Side-Chain Changes in a Minibinder Against a TetR-Family Protein

The target is the TetR transcriptional regulator C-terminal Proteobacteria type domain-containing protein from Phytohabitans flavus.

Target sequence: MIADTLAELAAKIVLTLHSDEAIGLHRLMITEAHSFPDLAKRFYRDGPQAYITALNERLPEPDTAQAQALFTLLLGEPHRQRLLGLRAAPSRATAAAHARAALAQLSLTEVIG

Starting binder sequence: MSDEEAEEIIARFKEFRKEFHELFPDSKPILSEDPPEDPDLTDEEKLEKIRKELEKVLDFPKAFFRWALDEE

Backbone model:
Amino acid sequence: MIADTLAELAAKIVLTLHSDEAIGLHRLMITEAHSFPDLAKRFYRDGPQAYITALNERLPEPDTAQAQALFTLLLGEPHRQRLLGLRAAPSRATAAAHARAALAQLSLTEVIG
Amino acid sequence: MSDEEAEEIIARFKEFRKEFHELFPDSKPILSEDPPEDPDLTDEEKLEKIRKELEKVLDFPKAFFRWALDEE
């Protein structure tokens, strides 16, 4: 099996994290973190942290700070709007465009034909 | 922990379970059924059961996120 490229992974991350399921889960974690801090810790480890690690593995050179910056852009302003209920879940095409824009902002353009 | 604090956590867990089940209907084995409402349980015992149920729930979001990672 061929592993996803950075661009393919980035697009999947946008699609997943901005989905209704992920947004609802994210709201629940924010709301419940004070009552259930171990739950919040494990949510971060298994979701965001795993994604940052996977992004880092696909960078030209490993760089945790750059992987974290990219992950931040994959959330971005649309994610804030999603959390507030002001924006619909992205289509596959919208998620891919979002991911390409995030990569371009960090000079990480990646294309798999 | 006071009785009021325990009651608040129990209430928040009931709301969490309801909303989580709506988001992930296939989470039924853990979250589709109410925890046993045993009237003999103290609030602390109820809280411990909630903590154990939450630990089991953590595997469900993990599987959800792993889909994007294309894991084996």
């Amino acid at each position: 099996m061929i592993a996803d490229t950075l661009a393919e992974l980035a697009a999947k991350i946008v699609l997943t994290l901005h989905s209704d399921e992920a947004i609802g889960l994210h709201r629940l974690m924010i709301t419940e973190a004070h009552s259930f801090p171990d739950l919040a810790k494990r949510f971060y480890r298994d979701g965001p942290q795993a994604y940052i690690t996977a992004l880092n593995e696909r960078l030209p050179e490993p760089d945790t700070a750059q992987a974290q910056a990219l992950f931040t852009l994959l959330l971005g302003e649309p994610h804030r709007q999603r959390l507030l209920g002001l924006r619909a879940a992205p289509s596959r095409a919208t998620a891919a465009a979002h991911a390409r824009a995030a990569l371009a902002q960090l000079s990480l353009t990646e294309v798999i034909g | 922990m006071s009785d009021e604090e325990a009651e608040e956590i129990i209430a928040r867990f009931k709301e969490f379970r309801k909303e989580f089940h709506e988001l992930f209907p296939d989470s039924k084995p853990i979250l589709s059924e109410d925890p046993p409402e045993d009237p003999d349980l103290t609030d602390e015992e109820k809280l411990e059961k909630i903590r154990k149920e939450l630990e089991k729930v953590l595997d469900f979001p993990k599987a959800f996120f792993r889909w994007a990672l294309d894991e084996e």

Every structure and every binding effect described here is computed; none has been measured.

1. The first step puts histidine in place of Leu54 and alanine in place of Leu58, both on the binder's helix 3. In the starting design, which is the first working design, Leu54 rests against the target's Phe36 and Leu39, and Leu58 covers the target's Leu39 and Arg42. Bearing the two substitutions, the binder is predicted to bind the target less strongly, so the working design stays as it is. The model gives no reliable placement for either new side chain. A likely factor is the polar histidine, which suits greasy Phe36 and Leu39 less well than leucine does, though the pair was only tried together.

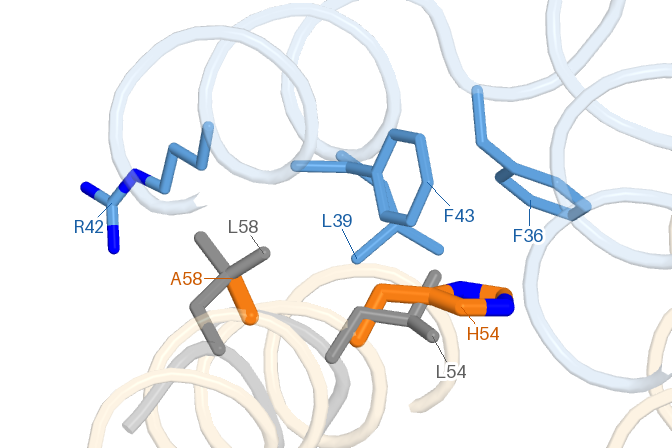
Histidine in place of Leu54 and alanine in place of Leu58, near target residues Phe36, Leu39, Arg42 and Phe43, with the old side chains gray, the new ones orange and the target's residues blue. The close-ups each come from a single predicted structure, whose polar contacts are dashed; the text goes by what most predictions agree on, which may be fewer bonds.

2. Three changes come next: leucine in place of Phe16 on helix 1, asparagine in place of Pro35 in a loop, and glycine in place of Asp70 on helix 3. Phe16 lies against the target's Leu28 and Leu39; Pro35 and Asp70 have no lasting contact with the target. For binding to the target, this trio is predicted to be detrimental, and none of it is kept. Where the new residues settle is unclear. Leucine is still greasy, so position 16 is not an obvious culprit, and the contacts don't explain the loss.

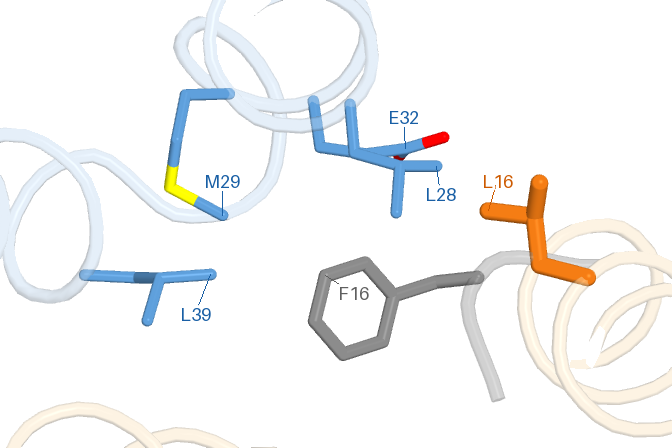
Leucine in place of Phe16, laid onto the earlier design's pose, near target residues Leu28, Met29, Glu32 and Leu39.

3. This step stays on helix 1, with glutamine in place of Arg12, alanine in place of Glu19 and proline in place of Leu23. In the working design, Arg12 forms a salt bridge with the target's Glu32 and its side chain hydrogen-bonds to the backbone of the target's Thr31. Glu19 leans on the target's Leu28, and Leu23 on the target's Gly24. Looked at these three changes today. Predicted call: reduces binding. The working design is unchanged, and the new contacts can't be read with confidence. One plausible reason is that glutamine is uncharged and cannot keep the salt bridge, but proline also fits poorly inside a helix, and the step doesn't separate them.

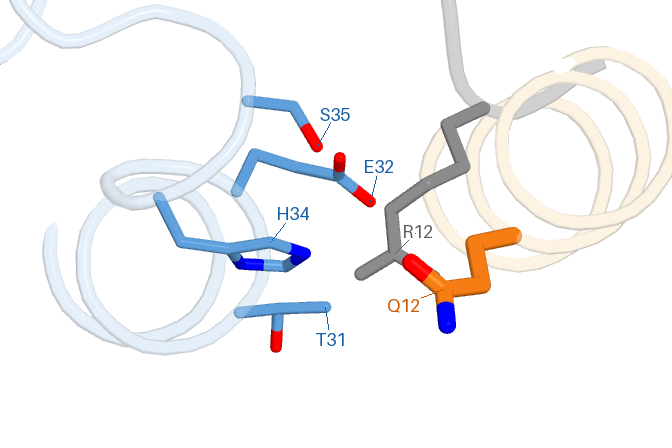
Glutamine in place of Arg12, near target residues Thr31, Glu32, His34 and Ser35.

4. Here aspartate goes in place of Phe13 on helix 1, and valine in place of Leu58 on helix 3. Phe13 only grazes the target's Phe36, while Leu58 sits over the target's Leu39 and Arg42. With both changes in place, the binder is predicted to underperform the working design, which carries on unaltered. The model leaves the new contacts undecided. Aspartate may be the heavier cost, since it brings a negative charge close to a greasy ring, but valine's share is unknown.

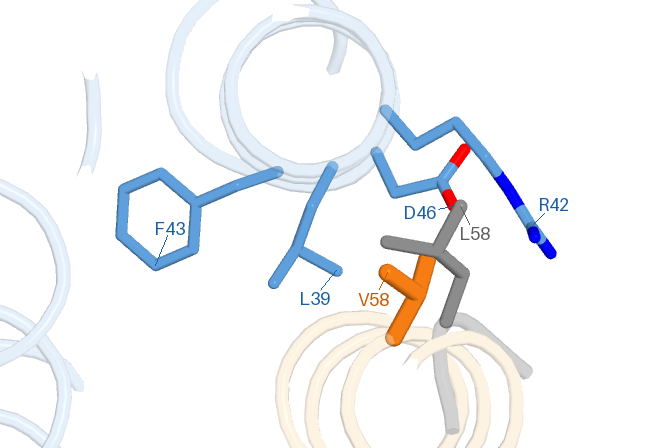
Valine in place of Leu58, near target residues Leu39, Arg42, Phe43 and Asp46.

5. The next set is isoleucine in place of Arg12 on helix 1, with leucine in place of Ile50 and leucine in place of Ala68, both on helix 3. Arg12 holds its salt bridge to the target's Glu32 and its hydrogen bond to the backbone of Thr31. Ile50 has only a light touch on the target's Phe36, and Ala68 nestles against the target's Lys12 and Tyr51. Introducing these changes is predicted to lower binding to the target, and the working design stays put. No dependable contacts are modelled for the newcomers. Isoleucine has no charge to offer Glu32, which probably matters, though the bulkier residue at 68 may contribute too.

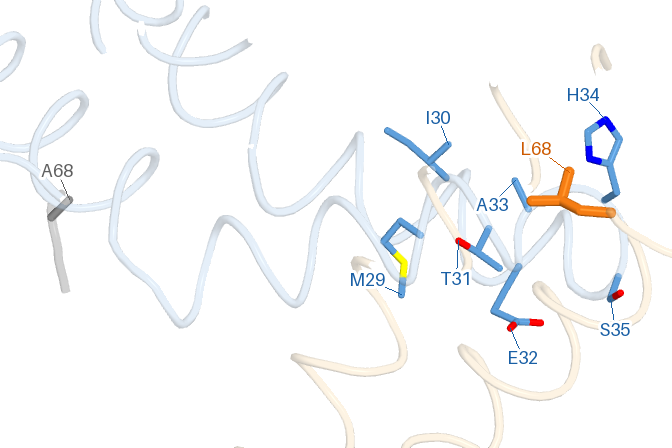
Leucine in place of Ala68, laid onto the earlier design's pose, with target residues Met29 to Ser35 drawn.

6. Now lysine takes the place of Phe24 in the loop after helix 1, while on helix 3 glycine goes in place of Leu58 and tyrosine in place of Leu69. Phe24 lies on the target's Glu21, Leu58 on the target's Leu39 and Arg42, and Leu69 on the target's Tyr51. Bearing this trio, the binder is predicted to bind the target far less strongly. The working design is retained. The model can't say where the three new residues end up. Glycine has no side chain with which to replace leucine's greasy contacts, a probable part of the loss, but no single change can be blamed.

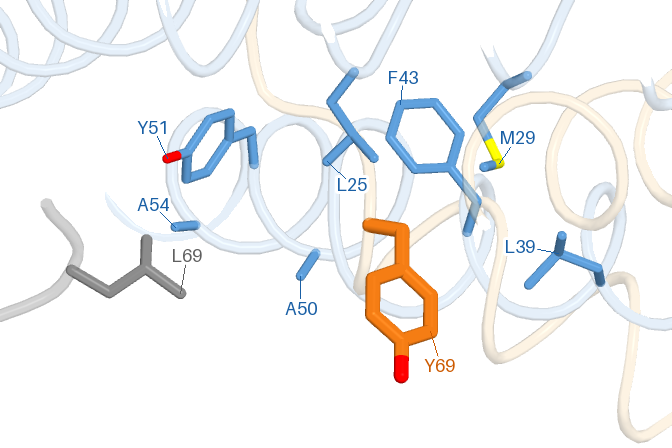
Tyrosine in place of Leu69, laid onto the earlier design's pose, near target residues Leu25, Phe43, Ala50 and Tyr51.

7. This step pairs tyrosine in place of Arg12 on helix 1 with valine in place of Phe65 on helix 3. Arg12 makes the salt bridge with the target's Glu32 already described. Phe65 is the most deeply engaged residue of the working design: it presses on the target's Leu17, Leu25, Phe43, Gly47 and Tyr51, and its backbone hydrogen-bonds to Tyr51. For binding to the target, the pair is predicted to be detrimental, and neither change is carried forward. The new contacts stay unresolved. Valine is much smaller than phenylalanine and likely fills less of this pocket, while tyrosine gives up arginine's charge; the two effects can't be told apart.

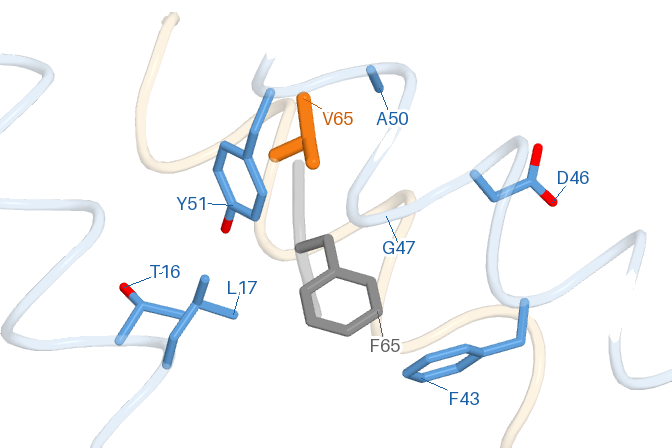
Valine in place of Phe65, near target residues Leu17, Phe43, Gly47 and Tyr51.

8. Position 65 returns, this time as histidine in place of Phe65, together with leucine in place of Phe24 in the loop. Phe65 occupies the same greasy pocket as before, and Phe24 rests on the target's Glu21. Looked at this pair today. Predicted call: reduces binding. The working design holds. Neither new side chain is placed reliably. Histidine is aromatic but more polar than phenylalanine, so it probably suits the target's Leu17, Leu25 and Phe43 less well; what leucine does at 24 is not isolated.

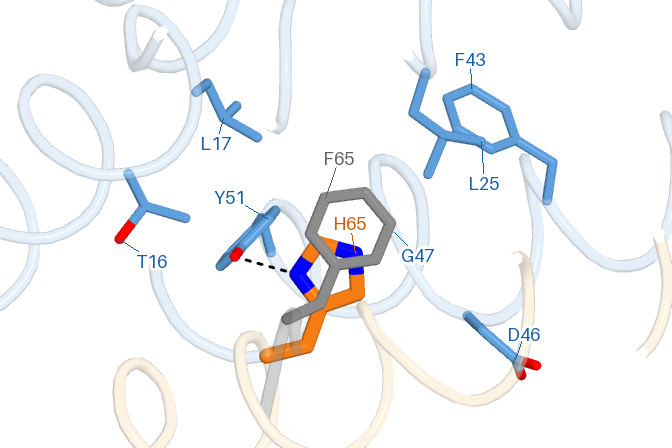
Histidine in place of Phe65, near target residues Leu17, Leu25, Phe43 and Tyr51.

9. Two arginines are brought in, one in place of Leu23 on helix 1 and one in place of Ala68 on helix 3. Leu23 sits on the target's Gly24, and Ala68 fits against the target's Lys12 and Tyr51. With both in place, the binder is predicted to underperform the working design, which is kept. The contacts of the new arginines are uncertain. At 68, a positive charge near Lys12 may be repelled, but the arginine at 23 could be just as costly.

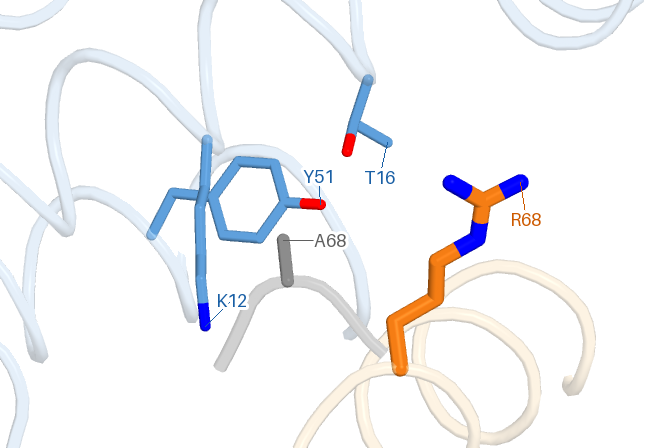
Arginine in place of Ala68, laid onto the earlier design's pose, near target residues Lys12, Thr16 and Tyr51.

10. Glutamate now goes in place of Lys62 and in place of Phe64, both on helix 3. Lys62 lies along the target's Asp46, and Phe64 covers the target's Thr16, Glu21 and Ala22. Introducing the two glutamates is predicted to lower binding to the target by a large margin, and the working design is left alone. The model doesn't fix their contacts. Each places a negative charge near an acidic target residue, Asp46 or Glu21, so repulsion is a reasonable inference.

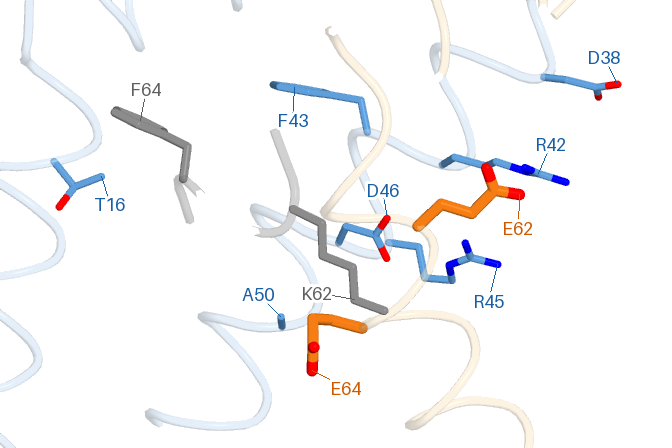
Glutamate in place of Phe64 and of Lys62, laid onto the earlier design's pose, near target residues Thr16, Arg42 and Asp46.

11. The same position 64 is tried with the opposite charge: lysine in place of Phe64, along with leucine in place of Ile50, also on helix 3. Phe64 has its contacts with Thr16, Glu21 and Ala22 of the target; Ile50 makes only slight contact with the target's Phe36. Bearing these substitutions, the binder is predicted to bind the target less strongly, and the working design continues. The new contacts are again unclear. Lysine could in principle attract Glu21, yet that doesn't appear to make up for the lost greasy ring, if position 64 is indeed the cause.

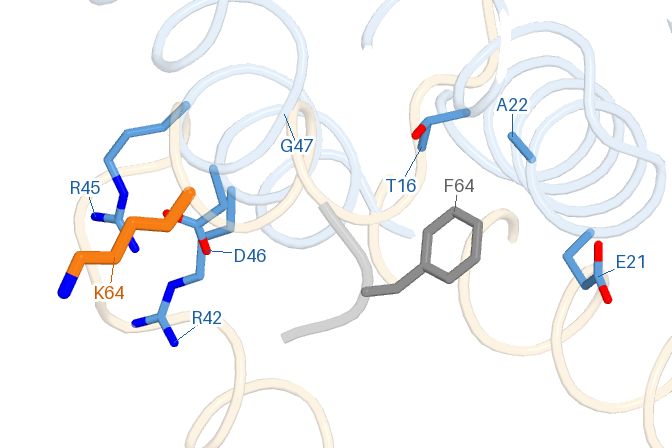
Lysine in place of Phe64, laid onto the earlier design's pose, near target residues Thr16, Glu21, Ala22 and Asp46.

12. This step sets aspartate in place of Leu23 on helix 1 and lysine in place of Leu58 on helix 3. Leu23 meets the target's Gly24, and Leu58 the target's Leu39 and Arg42. For binding to the target, the combination is predicted to be detrimental, so both leucines remain in the working design. No trustworthy contacts emerge for either replacement. Lysine would bring a positive charge towards Arg42, and aspartate a negative one towards nearby Glu21, so like charges may be at work on both helices.

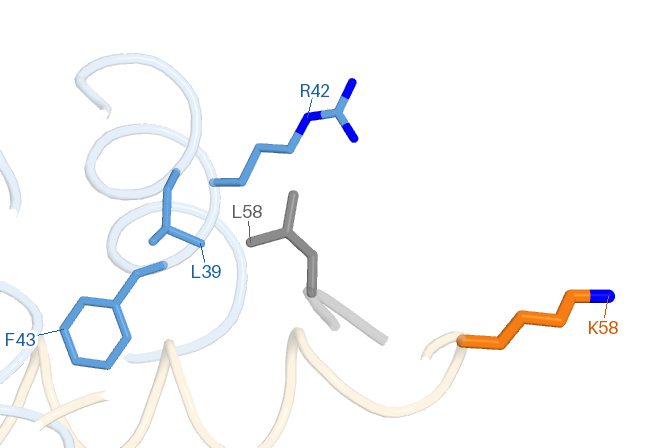
Lysine in place of Leu58, laid onto the earlier design's pose, near target residues Leu39, Arg42 and Phe43.

13. All three changes here are on helix 1: phenylalanine in place of Arg12, leucine in place of Phe20 and phenylalanine in place of Leu23. Arg12 keeps its salt bridge with the target's Glu32, Phe20 lies on the target's Leu25 and Leu28, and Leu23 on the target's Gly24. Looked at this trio today. Predicted call: reduces binding. The working design is unaltered, and the modelled contacts are too uncertain to interpret. Phenylalanine cannot replace arginine's charge opposite Glu32, the likeliest single reason, though the other two changes may share in it.

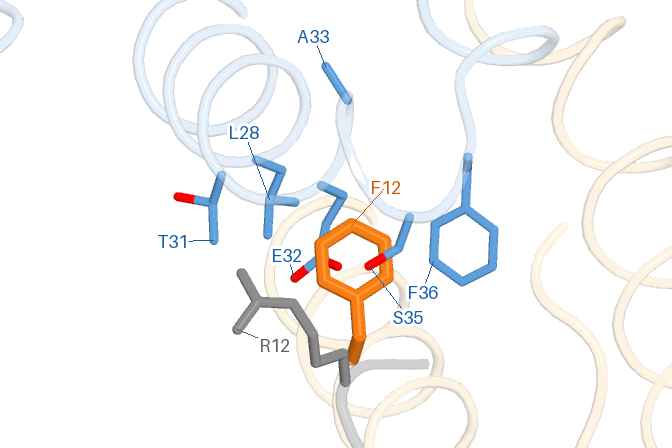
Phenylalanine in place of Arg12, laid onto the earlier design's pose, near target residues Leu28, Thr31, Glu32 and Phe36.

14. Next come asparagine in place of Arg12 and tyrosine in place of Leu23 on helix 1, with histidine in place of Lys62 on helix 3. Arg12 pairs with the target's Glu32, Leu23 touches the target's Gly24, and Lys62 lies against the target's Asp46. With the three in place, the binder is predicted to underperform the working design, and none is adopted. Their new contacts are not settled. Asparagine gives up the positive charge facing Glu32, and histidine carries at most a weaker one near Asp46, which may account for part of the drop.

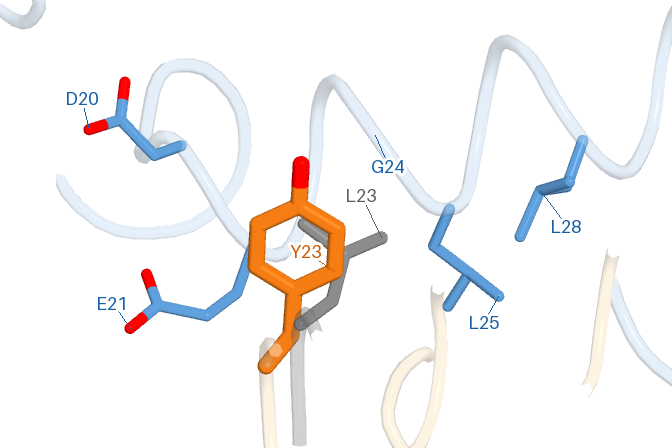
Tyrosine in place of Leu23, laid onto the earlier design's pose, near target residues Glu21, Gly24, Leu25 and Leu28.

15. This step combines isoleucine in place of Leu23 on helix 1 with leucine in place of Pro61 and tryptophan in place of Phe64 on helix 3. Leu23 lies on the target's Gly24, Pro61 on the target's Leu25, and Phe64 on the target's Thr16, Glu21 and Ala22. Introducing the trio is predicted to raise binding to the target by a large margin, and all three changes enter the working design. Ile23 now reaches Glu21 and Leu28 as well as Gly24, while Leu61 and Trp64 keep the partners of the residues they replace. Arg12 also gains contact with the target's Ser35 and Phe36, whereas Phe65 loses Leu17, and Ala68 loses Lys12 and Tyr51. Tryptophan's larger aromatic surface may help, but the gain belongs to the three together.

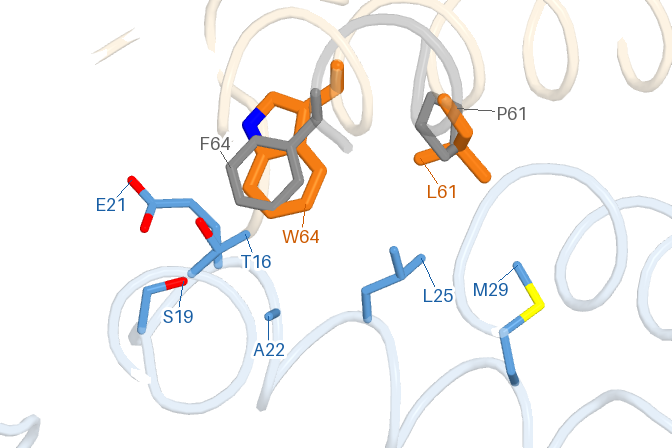
Tryptophan in place of Phe64 and leucine in place of Pro61, near target residues Thr16, Glu21, Ala22 and Leu25.

16. On the updated working design, tyrosine goes in place of Phe20 on helix 1, leucine in place of Phe65 on helix 3, and glutamine in place of Glu72 at the chain's end. Phe20 sits on the target's Leu28; Phe65 packs against Leu25, Phe43, Gly47 and Tyr51, with its backbone hydrogen bond to Tyr51; Glu72 just reaches the target's Lys12. Bearing these changes, the binder is predicted to bind the target far less strongly, and the working design stands. The whole pose shifts. Tyr20 loses lasting contact, Leu65 keeps only Tyr51, and Gln72 is as marginal as Glu72 was. Leucine's smaller, non-aromatic side chain probably fills the pocket less well, though the shift blurs each change's share.

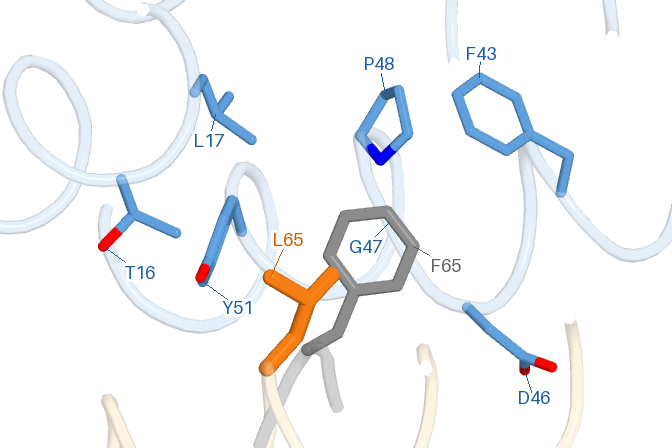
Leucine in place of Phe65, near target residues Leu17, Phe43, Gly47 and Tyr51.

17. Isoleucine is now placed twice on helix 3, in place of Val57 and in place of Lys62. Val57 makes only passing contact with the target's Leu39, and Lys62 lies along the target's Asp46. For binding to the target, the pair is predicted to be strongly detrimental, and the working design keeps its valine and lysine. The model offers no firm contacts for the new residues. Isoleucine has no charge to complement Asp46, a likely contributor, but the role of position 57 can't be separated.

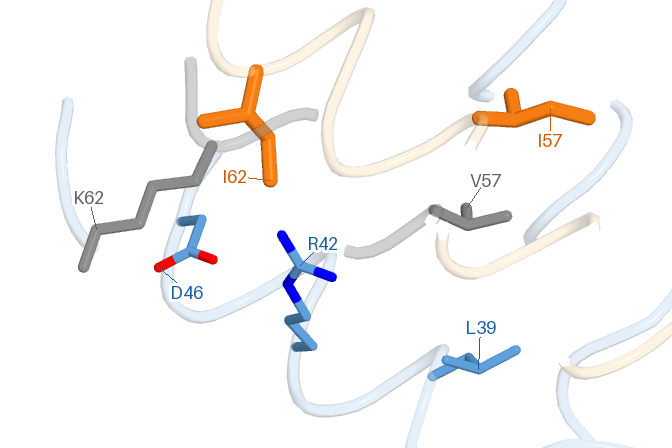
Isoleucine in place of Lys62 and of Val57, near target residues Leu39, Arg42 and Asp46.

18. This step returns to two familiar positions, with leucine in place of Phe16 on helix 1 and alanine in place of Leu58 on helix 3. In the working design Phe16 touches the target's Leu28, Glu32 and Leu39, and Leu58 touches Leu39 and Arg42. Looked at this pair today. Predicted call: enhances binding. Both changes join the working design. Leu16 keeps Leu28 and Glu32 and exchanges Leu39 for Phe36, while Ala58 keeps only Arg42. Nearby, Val57 now covers Leu39 and Asp59 forms a salt bridge with Arg42, though Phe13, Phe20 and Leu54 each give up a contact. The smaller side chains may make room for these neighbors, but the benefit can't be divided between the two.

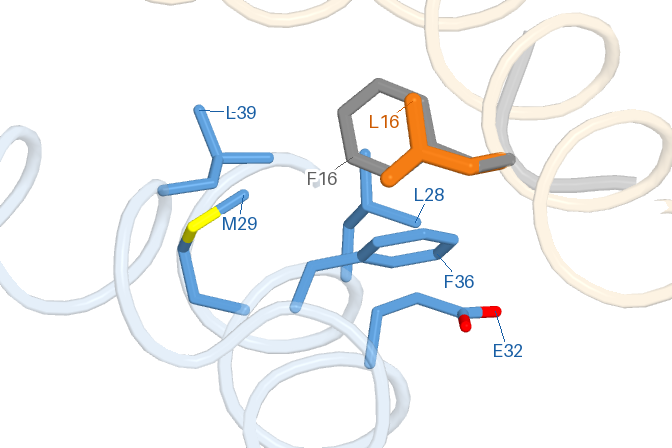
Leucine in place of Phe16, near target residues Leu28, Glu32, Phe36 and Leu39.

19. Here tryptophan goes in place of Arg12 and serine in place of Ile23, both on helix 1. Arg12 has its salt bridge with the target's Glu32 and lies against Ser35 and Phe36; Ile23 covers the target's Glu21, Gly24 and Leu28. With both in place, the binder is predicted to fall far short of the working design, which is retained. Trp12 does find contacts, with Leu28, Glu32 and Phe36, including a hydrogen bond to Glu32, but Ser23 scarcely reaches Glu21. Leu16 also loses Glu32, and Glu19 loses Leu28. The likely reason is a double loss, of arginine's charge and of isoleucine's greasy surface.

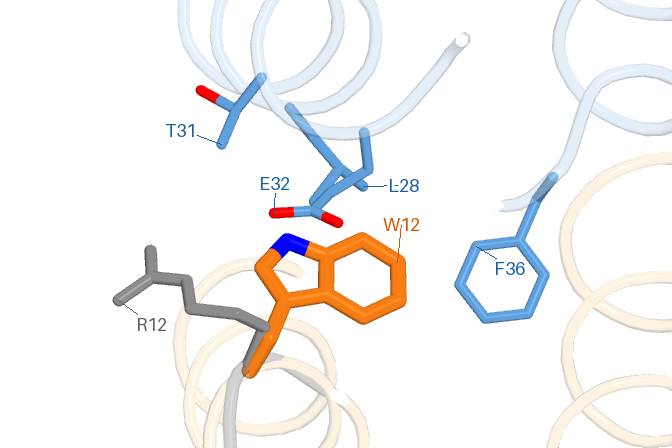
Tryptophan in place of Arg12, with the old binder laid onto the new pose, near target residues Leu28, Thr31, Glu32 and Phe36.

The best design overall is therefore the working design from step 18. It differs from the start by Leu16, Ile23, Ala58, Leu61 and Trp64, and it is predicted to bind far more strongly than the start.

Final binder sequence: MSDEEAEEIIARFKELRKEFHEIFPDSKPILSEDPPEDPDLTDEEKLEKIRKELEKVADFLKAWFRWALDEE

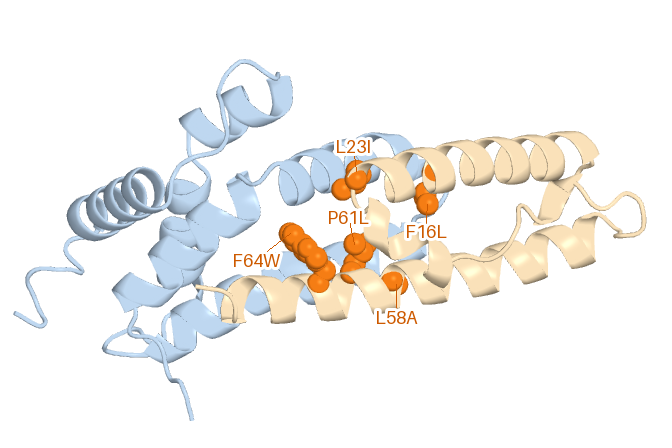
The whole final complex, with the target pale blue, the binder pale orange and the side chains that differ from the start shown as orange spheres.

What this target wants from a binder

The predictions favor a greasy face on two helices, with charges placed where the target can answer them. On helix 3, position 65 calls for phenylalanine, set among the target's Leu25, Phe43, Gly47 and Tyr51; valine, histidine and leucine all appear in weaker predicted designs, each alongside other changes. Position 64 favors a broad aromatic. Tryptophan belongs to the largest predicted gain, while glutamate and lysine both appear in losses.

On helix 1, position 12 favors arginine, facing the target's Glu32. Every replacement tried there is uncharged, or nearly so in character, and every one comes with a predicted loss, even tryptophan with its hydrogen bond. Position 23 favors isoleucine, against Glu21, Gly24 and Leu28; proline, serine, charged residues and large aromatics there all accompany losses. Lysine at 62, beside Asp46, also looks worth keeping, since glutamate, histidine and isoleucine do no better in their combinations.

Positions 16 and 58 ask for more caution. Leucine and alanine help there as a pair, in a design already improved elsewhere, yet each also appears in an earlier losing combination. Their value may depend on what surrounds them. Leucine at 61, against Leu25, likewise comes only as part of a successful trio.

What to avoid, on these predictions, is a negative charge near Glu21 or Asp46, a positive one near Lys12 or Arg42, and a polar or undersized side chain where the target offers a greasy pocket. Because almost every step mixes several changes, these are leanings rather than rules, and testing the changes singly would be the natural way to sharpen them. Whether any of these designs really binds remains unknown.